# Side-chain swaps in a minibinder against restriction endonuclease subunit S

A phenylalanine on one of the target's helices, ringed by binder side chains, is the landmark of this site. The target is restriction endonuclease subunit S from Campylobacterales, possibly a single domain of it, and the binder is an 81-residue helical minibinder. All structures and binding changes here are computed predictions, unconfirmed by measurement.

Target: MNATQSHPLESLLAQHCPNGVEFKRLGEVCEVQKGQQLNKTQLLGNGKFPVINGSINLYGFWNEFNANANRITISQGGASAGYVNFMTTPFWAGTHCYIIENEKENVIYKFLYYLLKNQQNFLMTSQYGAGIPALAKNKIENLQIPLPPLEVQRDIVEILDKFDTLTNDLARGLPAEIEARKKQYEYYRERLLDFR

Starting design, the first lead: MTFEELLEIGSEGFDSPEGQEFTKKIIELAKEGKLSKENIEDIELAIYAQAALLSVQKGDKAADKYEKEAKELFEVLEKYK

## Mutant 1: L53Y+K58S

Problem: On binder helix 3, L53 rests against target F111 and I156, while K58 grazes target N118. True or false: L53Y+K58S is predicted to bind less tightly than the current lead.

Solution: True, far less tightly, and no reliable pose emerges. Tyrosine may be too large and polar for this greasy patch, but neither swap is tested alone.

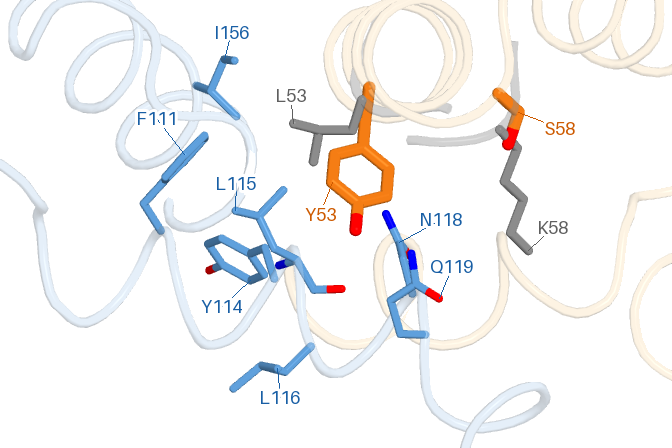
L53Y+K58S laid onto the lead's pose near target F111, N118 and I156, with old side chains gray, new ones orange and target residues blue. Each close-up shows one of several predicted models, with close polar atoms joined by dashes; a bond that most other predictions lack is treated as absent in the text.

## Mutant 2: L6I+N39Y

Problem: L6 on binder helix 1 touches target F163, and N39 on binder helix 3 touches target L166. Can L6I+N39Y out-bind the current lead?

Solution: No, it is predicted to fall far short, and its placement is uncertain. Isoleucine's branching or tyrosine's bulk could spoil the fit.

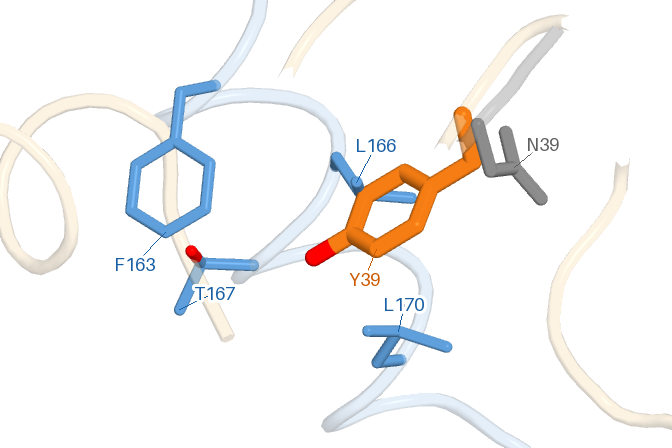
N39Y laid onto the lead's pose, with target F163, L166, T167 and L170.

## Mutant 3: K25G

Problem: K25 on binder helix 2 makes no lasting target contact. If your budget covers only mutants that improve binding, does K25G qualify?

Solution: It doesn't; predicted binding drops sharply, with no dependable pose. Contacts do not explain this, though flexible glycine may destabilize the helix.

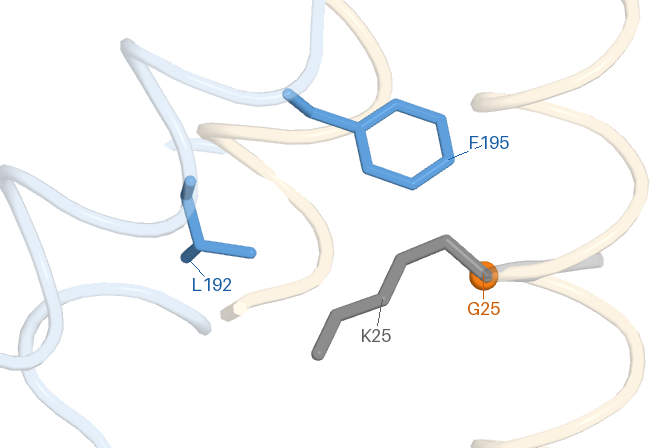
K25G laid onto the lead's pose, with target L192 and F195.

## Mutant 4: Q57R

Problem: Q57 on binder helix 3 lies against target L115, hydrogen-bonding to its backbone and to target N118. With Q57R, does the binder hold on any differently?

Solution: Yes, it is predicted to lose much of its hold, and cannot be placed reliably. Long, charged arginine probably cannot reproduce the hydrogen bonds of glutamine's amide.

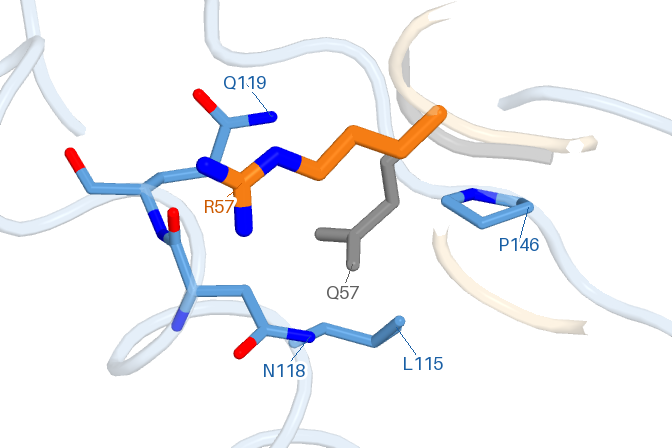
Q57R laid onto the lead's pose, with target L115, N118, Q119 and P146.

## Mutant 5: L7M

Problem: L7 on binder helix 1 leans on target K117. Is L7M an improvement over the current lead?

Solution: Yes, a predicted improvement, and it becomes the lead. M7 keeps target K117 and also reaches target Y114 and N118. Unbranched, flexible methionine probably follows this surface better than leucine.

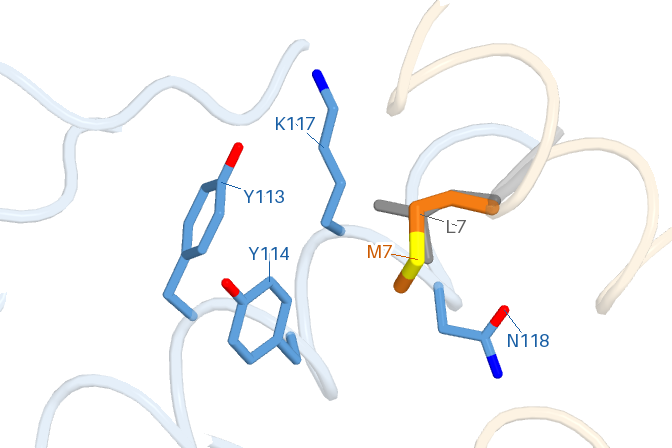
L7M with target Y113, Y114, K117 and N118.

## Mutant 6: E38K

Problem: E38 on binder helix 3 only brushes target K162 in the current lead. Does E38K make the association less stable?

Solution: Yes, the modelled association is less stable. K38 finds no steady partner, and binder D42 loses its salt bridge to target K162. The added positive charge may disturb that pairing.

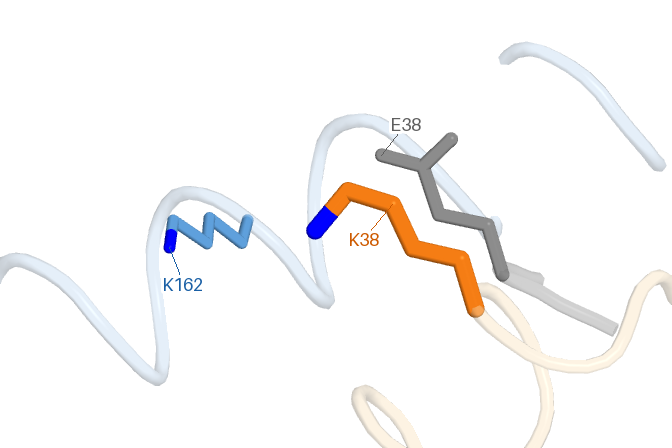
E38K with target K162.

## Mutant 7: A49I

Problem: A49 on binder helix 3 sits against target I159 and L160. True or false: A49I is predicted to bind less tightly than the current lead.

Solution: True, by a wide margin, with no trustworthy pose. The helices probably approach too closely here to accommodate isoleucine easily.

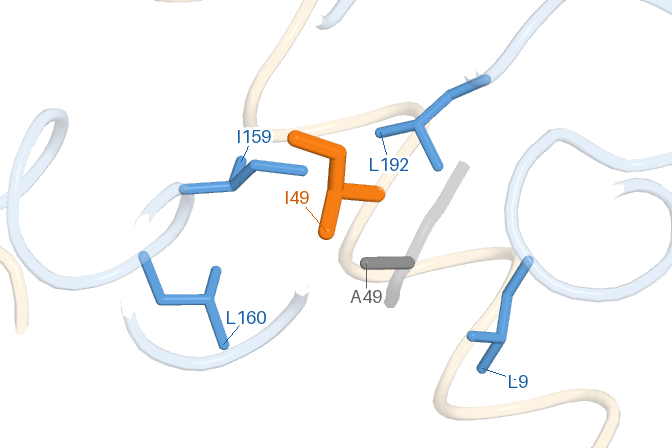
A49I with target L9, I159, L160 and L192.

## Mutant 8: Y66F

Problem: Y66 on binder helix 4 has no persistent target contact. Can Y66F out-bind the current lead?

Solution: Yes, by a large predicted margin, and the swap is carried forward alongside L7M. F66 has no steady contact either, but the pose shifts, and binder F3 trades target D164 for L160. Removing the hydroxyl may improve the binder's internal packing; the contacts alone do not explain the gain.

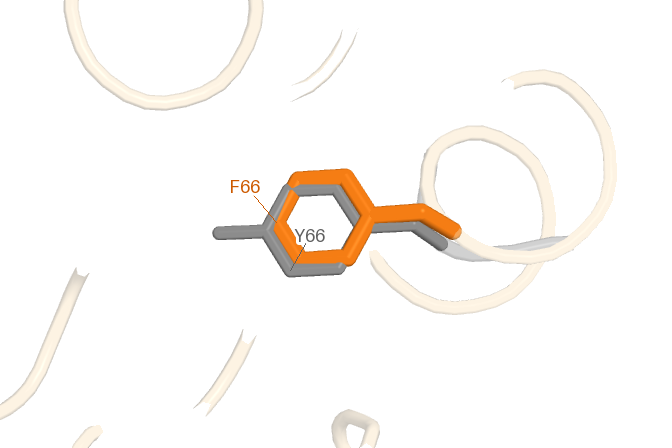
Y66F, with no target residue close enough to draw.

## Mutant 9: L6F+E12K

Problem: On binder helix 1, L6 contacts target F163, and E12 skims target N121. Only better binders fit the budget, so does L6F+E12K qualify?

Solution: It qualifies; predicted binding goes up, and both swaps join the lead. The pose shifts, with F6 spanning target L160 and F163 while K12 still only skims N121. Broader hydrophobic coverage is a plausible reason, though the swaps' effects cannot be separated.

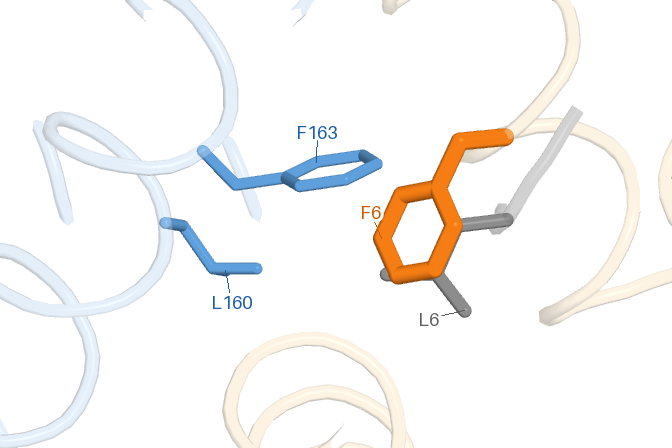
L6F with target L160 and F163.

## Mutant 10: V56S

Problem: V56 on binder helix 3 nestles among target V21, P146 and P148. Does swapping in V56S change the binder's hold?

Solution: Yes, its predicted hold loosens. Of those partners, S56 keeps only P146. Small, polar serine probably leaves this nonpolar patch poorly covered.

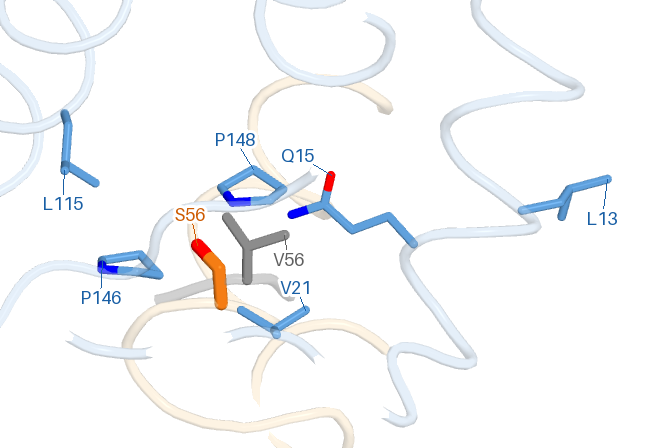
V56S with target V21, P146 and P148.

## Mutant 11: F22V+D42N

Problem: F22 on binder helix 2 touches target F163, and D42 on binder helix 3 forms a salt bridge with target K162. Is F22V+D42N an improvement over the current lead?

Solution: No, it is a predicted step backward. V22 loses steady contact. N42 touches target K162, F163 and L166 and hydrogen-bonds to the K162 backbone, but cannot form a salt bridge. The missing ring, the missing charge or both may be responsible.

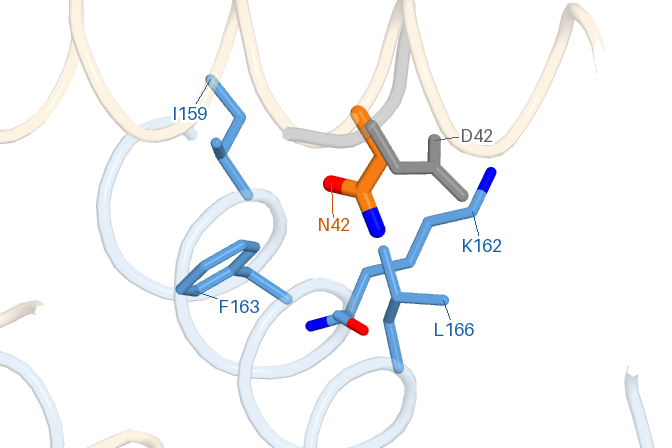
D42N with target I159, K162, F163 and L166.

## Mutant 12: F3Y

Problem: F3 on binder helix 1 lies among target Y114, L160, F163 and D164. Does F3Y make the association less stable?

Solution: Yes, computed stability falls. Y3 keeps target Y114 and F163 but loses L160 and D164, and binder M7 slips off Y114. The hydroxyl may push the ring into a poorer position.

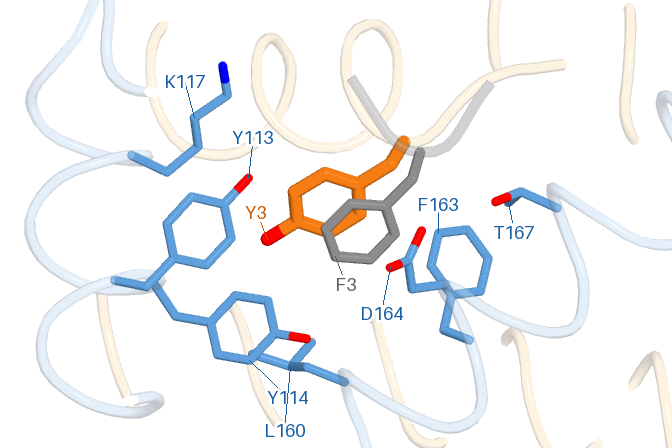
F3Y with target Y114, L160, F163 and D164.

## Mutant 13: E38K

Problem: Binder E38 now forms a salt bridge with target K162. True or false: E38K binds less tightly than the current lead.

Solution: False; predicted binding is roughly equal, and the lead stays. K38 sits near the like-charged target K162, and binder D42 again loses its bridge. The contacts do not explain why the swap is tolerated here but costly in mutant 6.

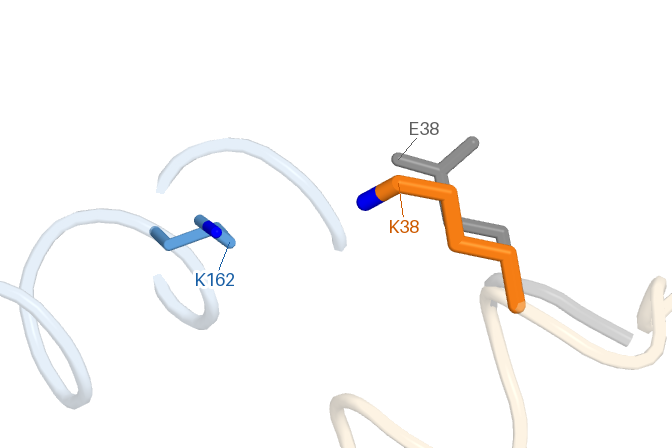
E38K with target K162.

## Mutant 14: L45K+A49I

Problem: On binder helix 3, L45 meets target P8, and A49 meets target I159 and L160. Can L45K+A49I out-bind the current lead?

Solution: No, it falls short in the prediction. K45 leaves P8 and merely grazes target I159, while I49 adds target I156 and binder A52 loses it. Crowding at position 49 would agree with mutant 7, though the penalty is smaller here and lysine may also matter.

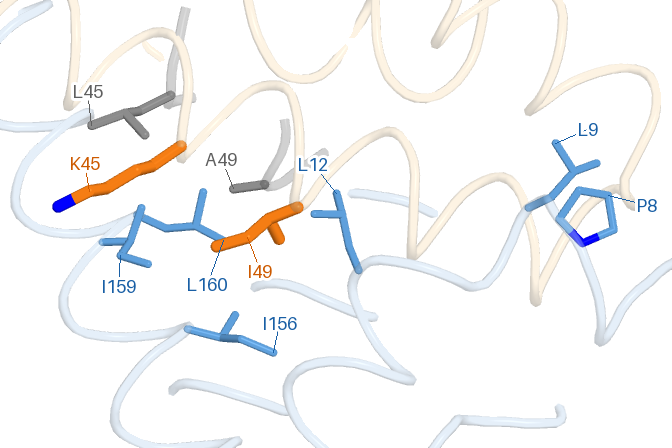
L45K+A49I with target P8, I156, I159 and L160.

## Mutant 15: F3N

Problem: Binder F3 still contacts target Y114, L160, F163 and D164. With a budget reserved for better binding, does F3N qualify?

Solution: It doesn't; predicted binding is flat, so F3 stays. N3 touches only target D164, and the contacts leave this tolerance unexplained. Perhaps a small polar residue avoids the disruption caused by an ill-fitting tyrosine.

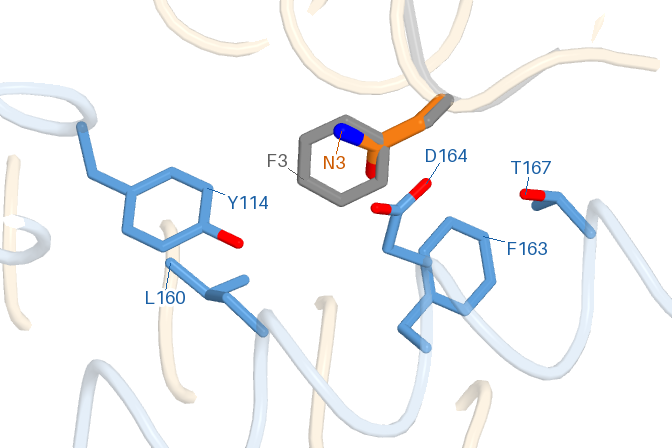
F3N with target Y114, L160, F163 and D164.

## Mutant 16: S11E+N39D

Problem: S11 on binder helix 1 lightly touches target N118 and N121, and N39 on binder helix 3 rests on target L166. With S11E+N39D, does the binder hold on any differently?

Solution: Not really; the predicted hold is about the same, and the lead stays. E11 lies against target N121 and hydrogen-bonds to the target F122 backbone, while D39 keeps L166. The new bond may only repay the cost of shedding water, or the swaps may offset each other.

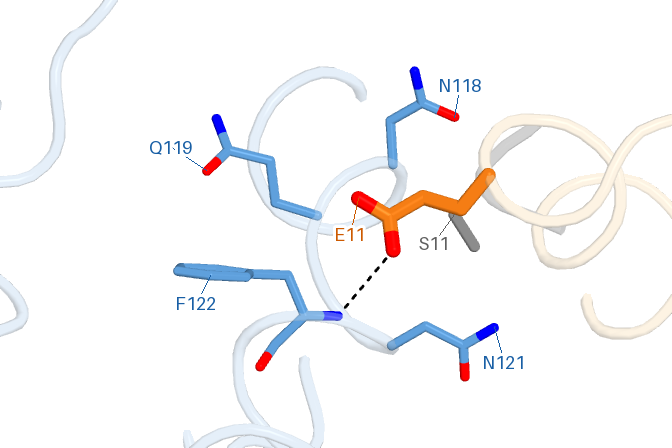
S11E with target N118, Q119, N121 and F122.

## The best design: L6F+L7M+E12K+Y66F

Mutant 9 ranks highest and is predicted to bind far better than the starting design.

Final sequence: MTFEEFMEIGSKGFDSPEGQEFTKKIIELAKEGKLSKENIEDIELAIYAQAALLSVQKGDKAADKFEKEAKELFEVLEKYK

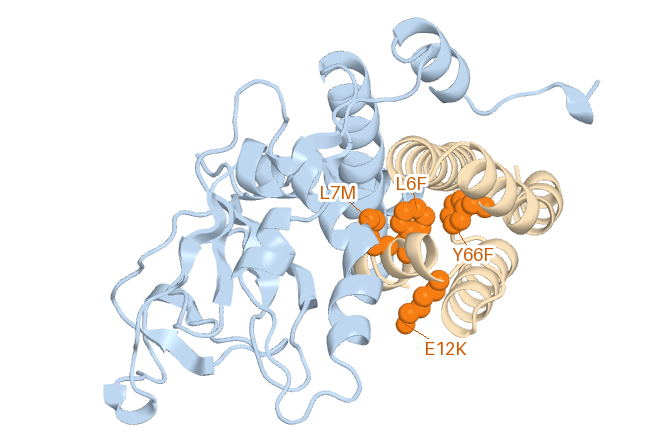
The final complex, with the target pale blue, the binder pale orange and side chains that differ from the start as orange spheres.

## What this target wants from a binder

The predictions favor a closely fitted, largely nonpolar face built on binder helices 1 and 3. On helix 1, they favor flexible M7 against target Y114 and K117. The best design also sets aromatic F6 and helix 2's F22 against target F163, though neither is tested alone. On helix 3, they favor a small residue at 49, nonpolar valine at 56 and glutamine at 57 for hydrogen bonds to target L115 and N118. Paired swaps suggest keeping binder L45, L53 and acidic D42. Away from the interface, binder position 66 does much better with phenylalanine than tyrosine.

The predictions argue against tyrosine at binder position 3, glycine at 25, extra bulk at 49, serine at 56 and arginine at 57. Lysine at binder position 38, near target K162, is neutral at best.